# Nanobody substitutions against a DUF4178 domain-containing protein

A tryptophan, set in a loop between a glycine and three valines, marks this site on a DUF4178 domain-containing protein from Caulobacteraceae. All structures and binding effects here come from evaluating modelled interfaces, not from measurement.

Target sequence: MSLLFKQLNDGWNADPNAPGEQVSLIDGNLILSFRLNWQAYDAQRRERGRLLFPGVRRFRLGPENDHAWFDGNGRYSGVAPHWGEFYEISGEVEANLPTDGWVVVGEGGQDGRHFLFFLRDTTFECFADDWSFERDRG

Starting nanobody: EVQLVESGGGLVQPGGSLRLSCAASDYTVSDYQHGWYRQAPGKGREFVAAILHQNITVYADSVKGRFTISRDNSKNTVYLQMNSLRAEDTAVYYCAAGDYSGDGKTYWGQGTQVTVSS

Backbone model:
Amino acid sequence: MSLLFKQLNDGWNADPNAPGEQVSLIDGNLILSFRLNWQAYDAQRRERGRLLFPGVRRFRLGPENDHAWFDGNGRYSGVAPHWGEFYEISGEVEANLPTDGWVVVGEGGQDGRHFLFFLRDTTFECFADDWSFERDRG
Amino acid sequence: EVQLVESGGGLVQPGGSLRLSCAASDYTVSDYQHGWYRQAPGKGREFVAAILHQNITVYADSVKGRFTISRDNSKNTVYLQMNSLRAEDTAVYYCAAGDYSGDGKTYWGQGTQVTVSS
């Protein structure tokens, strides 16, 4: 099966220079919080958004950054369509995943959906049941 | 070779506190991710807390608000401060460094027993 990257962010993105990403677990949901890109999208300056991942099995906030990716040396460089986007990945196998940096928080006996977000200086990745996006109200 | 040595376990009454230490050798703790896991008799090893390379902390729901993971670079040591202890916290606690999710190089300590009992 070939790798497939389906872009999930429509009409929003993280700040490309200073996303300020934060990770938490709340009521069984993994939450990735970040500043929104207000210059290129309909968002207020300093407004934050968050991705919610119910049923998370494991997650990784790895050191893969845009510089190495554009040089052709980064993870999924030349394979993923664009840096800086939020994807669901299909067709990846365990042997091709990084061996370090995973935080296992749930049972891994079933395949989850595979999500990845290229951020400025880090790459977020997780296996979970689902995803949703919402803007912070405060 | 990388070695991790846990200490600070013991017997404590419910509501009490303990501070676990994980002393590291042959690497700098600020360069790695660290986690605490625990294993009660007859159960699998379960996630407790992690401190990521970016200093972001993540906690299991069952310990959030009661436990705090931290590291002290000057002592090359990772800590787990455990407050408001409950009987269900009774377990062997293990610290881990590096890759603790698969076939990579994960370094584990020997474990330290925590027993919460009246």

Numbering is sequential along each chain, not by an antibody scheme. Each design is built on and compared with the running best, initially the starting nanobody.

## I56L/Y59L

In CDR2, I56 grazes target E21, V23 and L61, and Y59 grazes target L25. Leucine at both positions is predicted to weaken binding. The variant cannot be placed reliably, and such faint original contacts do not explain the loss.

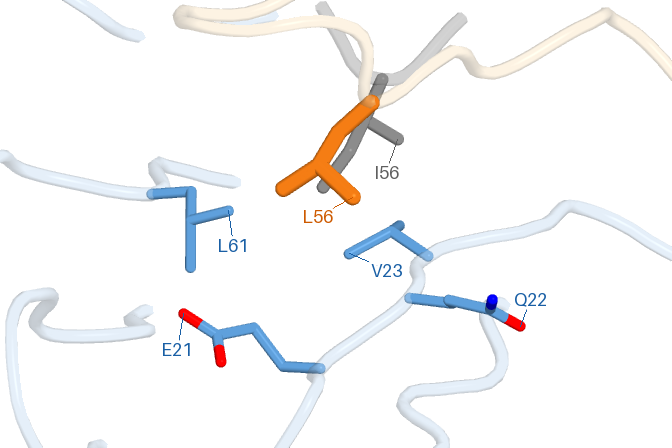
I56L beside target E21, V23 and L61, with the old side chain gray, the new one orange and target residues blue. Only one of the repeated predictions is pictured each time, with dashes for its possible hydrogen bonds; only those that persist from model to model count as bonds in the text.

## L52I/I56L

Two CDR2 residues become their isomers: L52, which rests on target L61, and I56, which brushes it. The calculation disfavors the pair. No dependable pose emerges, but with size and hydrophobicity preserved, side-chain branching may matter here.

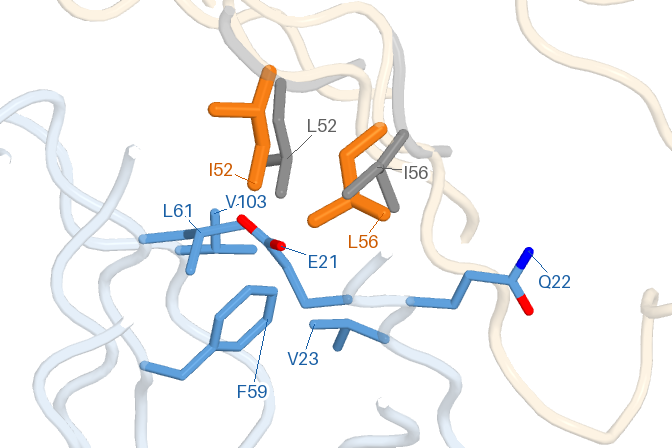
L52I/I56L near target V23, F59 and L61.

## Q33S/Q54E/Y100G/G104D

Q33 in CDR1 hydrogen-bonds to the backbone of target G101, and Q54 lies against target T122. In CDR3, Y100 has no stable contact and G104 skims target T99. The predicted effect is negative, with the new contacts uncertain. Serine may be too short to keep the hydrogen bond.

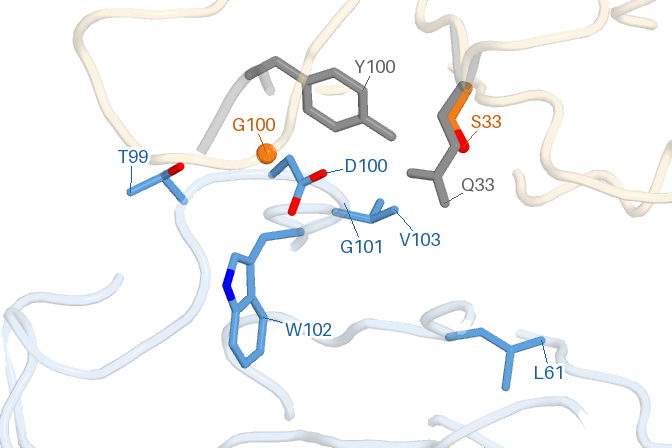
Q33S and Y100G near target L61, D100 and G101.

## Q54V/Y59D/D99H/Y100L

Of these four, only Q54 packs firmly, against target T122; Y59 skims target L25, and D99 target D100 and G101. Predicted binding is about unchanged, and the starting nanobody stays. Binder D61 and G102 gain hydrogen bonds to target D27 and D100 respectively, perhaps offsetting the looser fit of V54.

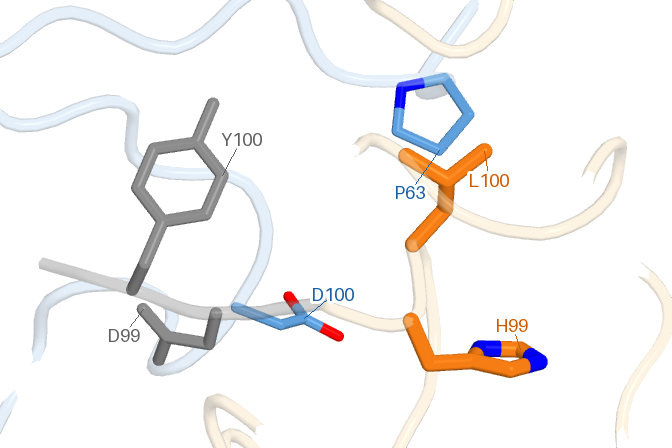
D99H and Y100L near target P63 and D100.

## I56W/D99E/S101Q/G104R

Larger side chains replace I56, D99 and G104, all in marginal contact, and S101, which has no steady partner. The calculation strongly disfavors this design and leaves its position unresolved. The added bulk may crowd the target's strands or its T99–G101 loop segment.

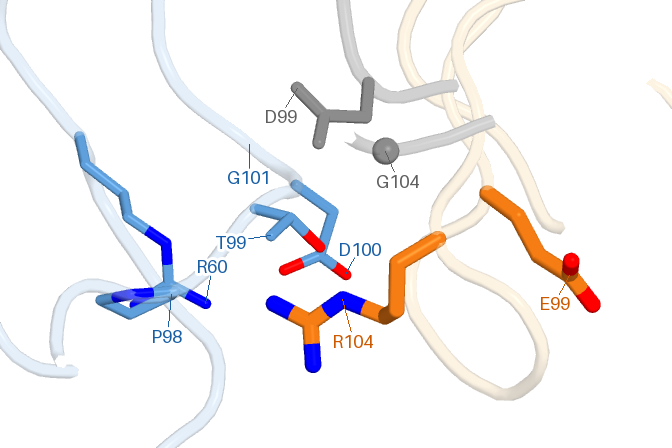
D99E and G104R near target R60, T99 and D100.

## L52A/D99S/Y100W

This design trims L52, which sits on target L61, and D99, which grazes target D100 and G101, while enlarging the unengaged Y100. It is expected to be a weaker binder. Without a reliable pose, lost hydrophobic contact with target L61 is only a plausible cause.

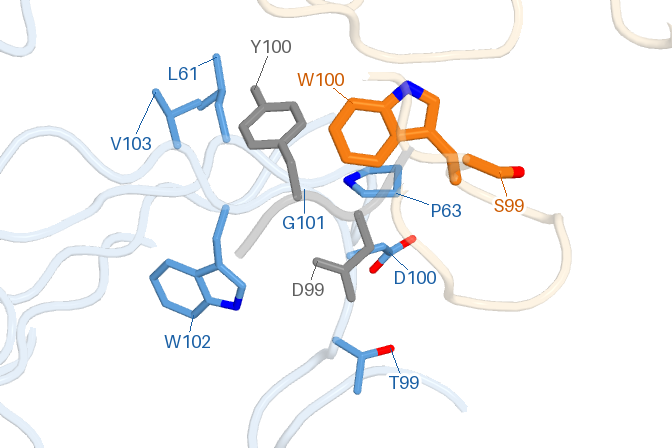
D99S and Y100W near target P63, D100 and G101.

## A50S/Q54L/G98M

In CDR2, A50 just reaches target V103 and Q54 meets target T122; G98 in CDR3 has no lasting contact. The substitutions are predicted to strengthen binding and become the running best.

M98 now covers target G101, W102 and V103, S50 settles against target V103, and L54 keeps the threonine contact. Binder L52 also gains target F59, and H53 gains target G62 and P63. Burying more of the nonpolar loop probably contributes, though no substitution is isolated.

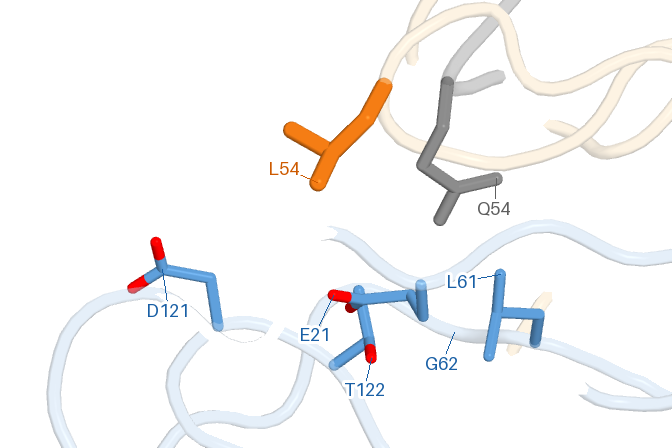
Q54L near target L61, D121 and T122.

## H53N/M98V/S101R/D103L

H53 in CDR2 lies against target G62, P63 and T122, and M98 against the tryptophan loop; S101 and D103 lack steady partners. The predicted effect is strongly negative. The new interface is undefined, but shortening two packed side chains may leave gaps at both patches.

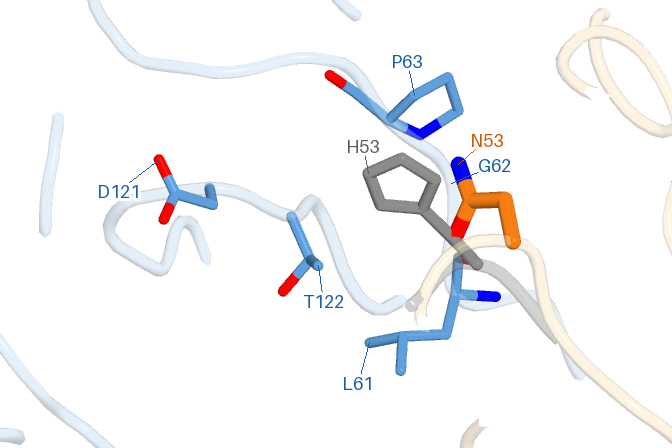
H53N near target G62, P63 and T122.

## D99E/S101G/G102P

Among these CDR3 residues, D99 grazes target G101, while S101 and G102 hold no contact. The calculation favors the set, which is carried forward.

E99 makes a backbone-to-backbone hydrogen bond with target G101, and the new glycine's backbone bonds to target D100. Since both bonds use the binder's main chain, flexible glycine and rigid proline may act by reshaping CDR3.

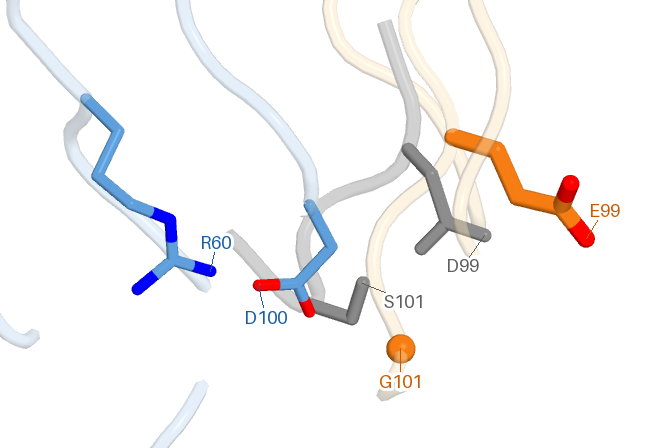
D99E and S101G near target R60 and D100.

## Q33P/L54H/Y100D

In the running best, Q33 hydrogen-bonds to the target backbone at L61 and G101, and L54 touches target T122. Y100 now bonds to target L61 too and lies over target G62 and P63. Replacing all three is expected to hurt greatly. The pose is uncertain, but proline lacks glutamine's amide and aspartate lacks tyrosine's ring, so those interactions probably suffer.

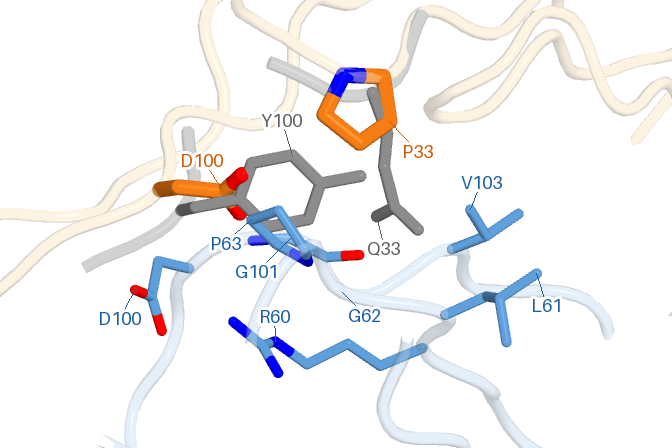
Q33P and Y100D near target R60, L61, P63 and G101.

## S50M/E99K

S50 sits against target V103, and E99 pairs its backbone with target G101. These substitutions are predicted to weaken binding.

M50 keeps the valine contact, but K99 loses the backbone bond. Binder Q33 also loses its bond to target L61, and H53 and I56 loosen from target G62 and V23. Methionine's bulk or the charge reversal may shift the binder.

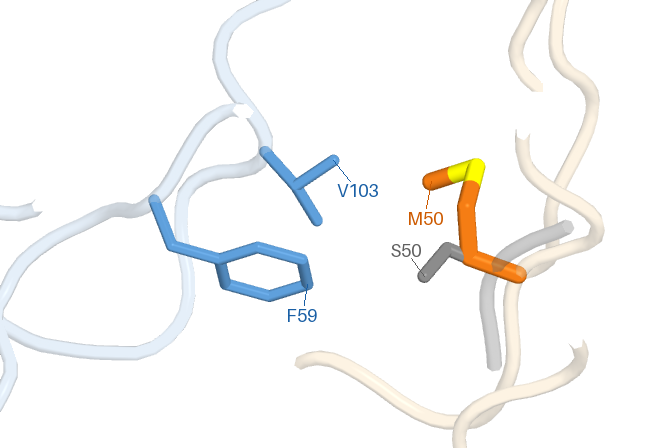
S50M near target F59 and V103.

## L52V/E99Q

L52 contacts target F59 and L61, while E99 holds its backbone bond to target G101. The design is expected to be a stronger binder and takes over as the running best.

V52 and Q99 preserve those contacts, and Y100 gains target G101, although Q33, S50 and M98 each loosen. The contacts give no clear explanation; compact valine may simply fit the strand better.

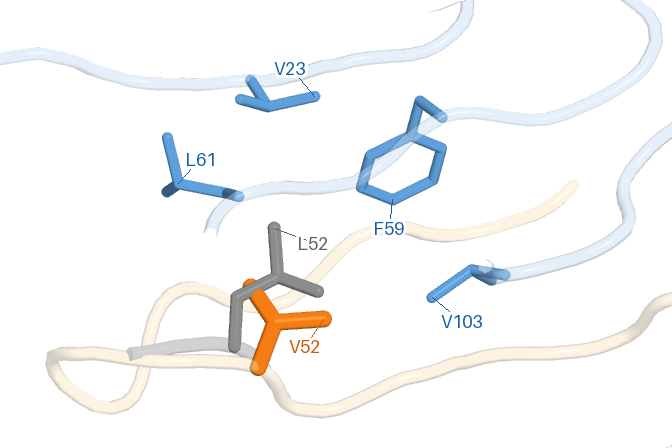
L52V near target V23, F59 and L61.

## L54V/V58S/Y100R/G101N

L54 meets target T122, and V58 in CDR2 nestles against target V23, S24 and F59. Y100 spans target R60–P63, and binder G101 bonds to target D100. The calculation heavily disfavors the substitutions and yields no trustworthy pose. Serine probably suits the hydrophobic patch poorly, and arginine may be repelled by target R60.

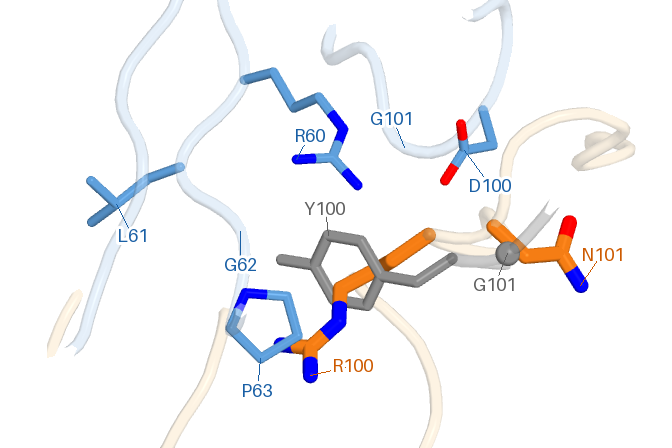
Y100R and G101N near target R60, P63 and D100.

## V52L/G104P

V52, on target F59 and L61, reverts to leucine, and G104, which skims target D100, becomes proline. Binding is predicted to weaken sharply.

P104 presses against target T99 and D100, but L52 loses target F59 and H53 loses target G62. Framework Y37 and K64 lose their hydrogen bonds to the target backbone. Either substitution could be displacing the binder.

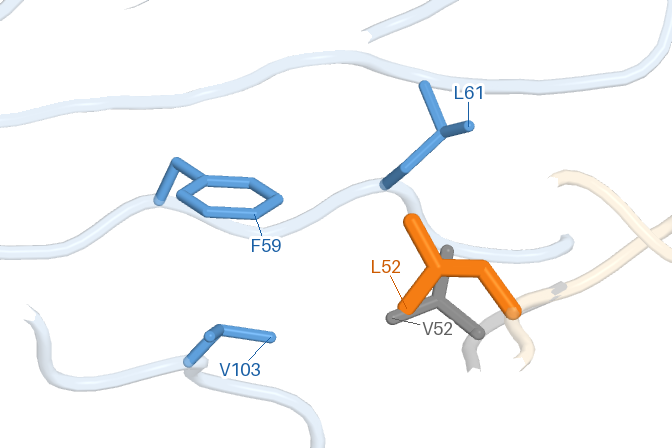
V52L near target F59, L61 and V103.

## Y59P/Q99M/Y100L/G104L

Y59 and G104 lightly touch target L25 and D100, while Q99 and Y100 bond to the target backbone at G101 and L61. This design is expected to be a much weaker binder. Its contacts cannot be assigned, but proline may distort the binder's strand, and leucine offers neither tyrosine's ring nor its hydroxyl.

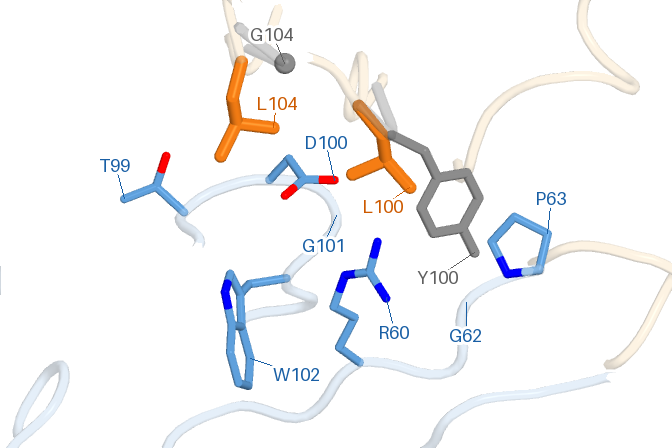
Y100L and G104L near target R60, P63 and D100.

## S50A/M98F/Q99E/G104P

S50 now only brushes target F59 and V103, M98 target W102 and V103, and G104 target D100. Q99 bonds to target G101. The predicted effect is positive, and the substitutions are kept.

F98 lies across target G101–V103, and P104 against target P98, D100 and G101. Q33 regains its bond to target L61, though E99 loses the backbone pairing. The two rigid rings may complement the loop well. Proline's acceptance here also suggests that leucine drove the V52L/G104P loss, although the surroundings differ.

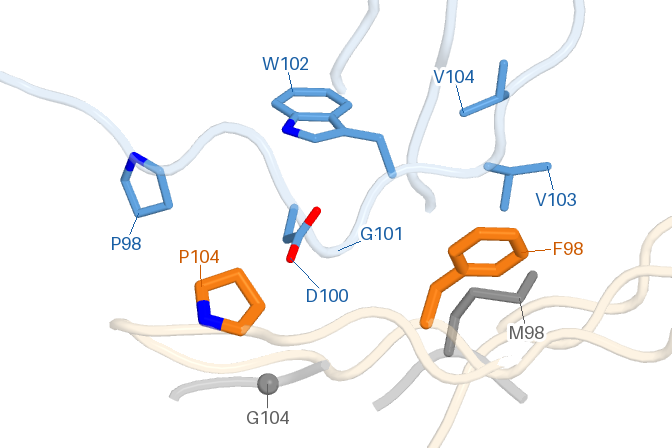
M98F and G104P near target P98, D100, W102 and V103.

## E99D/T106S

Each of these CDR3 residues loses one carbon. E99 grazes target G101, while T106 bonds to that glycine's backbone and rests on target D100. The pair is expected to hurt severely, with no reliable placement. Threonine's methyl may brace the contact, or aspartate may disturb CDR3's shape.

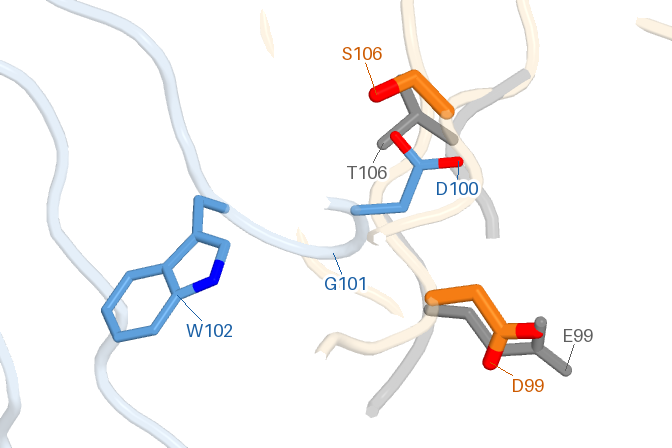
E99D/T106S near target D100, G101 and W102.

## The resulting nanobody

The best design overall comes from S50A/M98F/Q99E/G104P. Relative to the start it carries L52V/Q54L/G98F/D99E/S101G/G102P/G104P, and it is predicted to bind far more strongly, through a confidently modelled interface.

Final sequence: EVQLVESGGGLVQPGGSLRLSCAASDYTVSDYQHGWYRQAPGKGREFVAAIVHLNITVYADSVKGRFTISRDNSKNTVYLQMNSLRAEDTAVYYCAAFEYGPDPKTYWGQGTQVTVSS

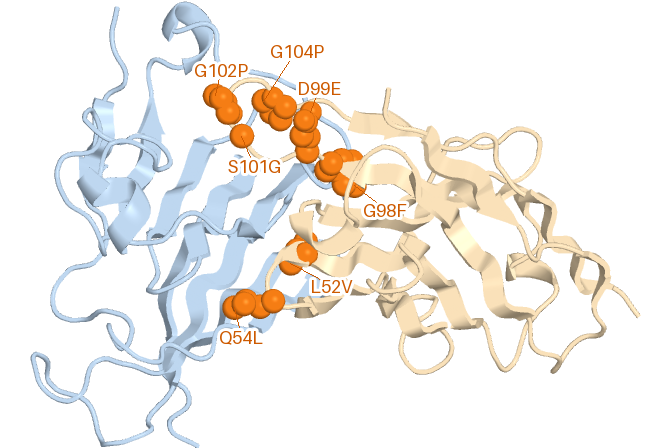
The final complex, with the target pale blue, the binder pale orange and side chains that differ from the start as orange spheres.

## What this target wants

The predictions favor aliphatic CDR2 side chains over the target's strands: V52, I56 and V58 on the patch formed by target V23, F59 and L61, and L54 on target T122. They also favor rings against its loops, with F98 on target G101–V103, P104 beside target P98 and D100, and H53 and Y100 over target G62 and P63.

Polar contacts go mainly to the target's backbone, from binder Q33, H53, Y100 and T106 and framework Y37, D61 and K64. Framework F47 covers target L25 and V105. The favored binders keep position 50 small, with glutamate or glutamine at 99 and glycine–proline at 101–102.

The calculation disfavors designs that replace Q33, H53, I56, V58, T106 or an engaged Y100, add bulk at 50, or restore leucine at 52. Because substitutions always come in groups, each single-position preference remains an inference.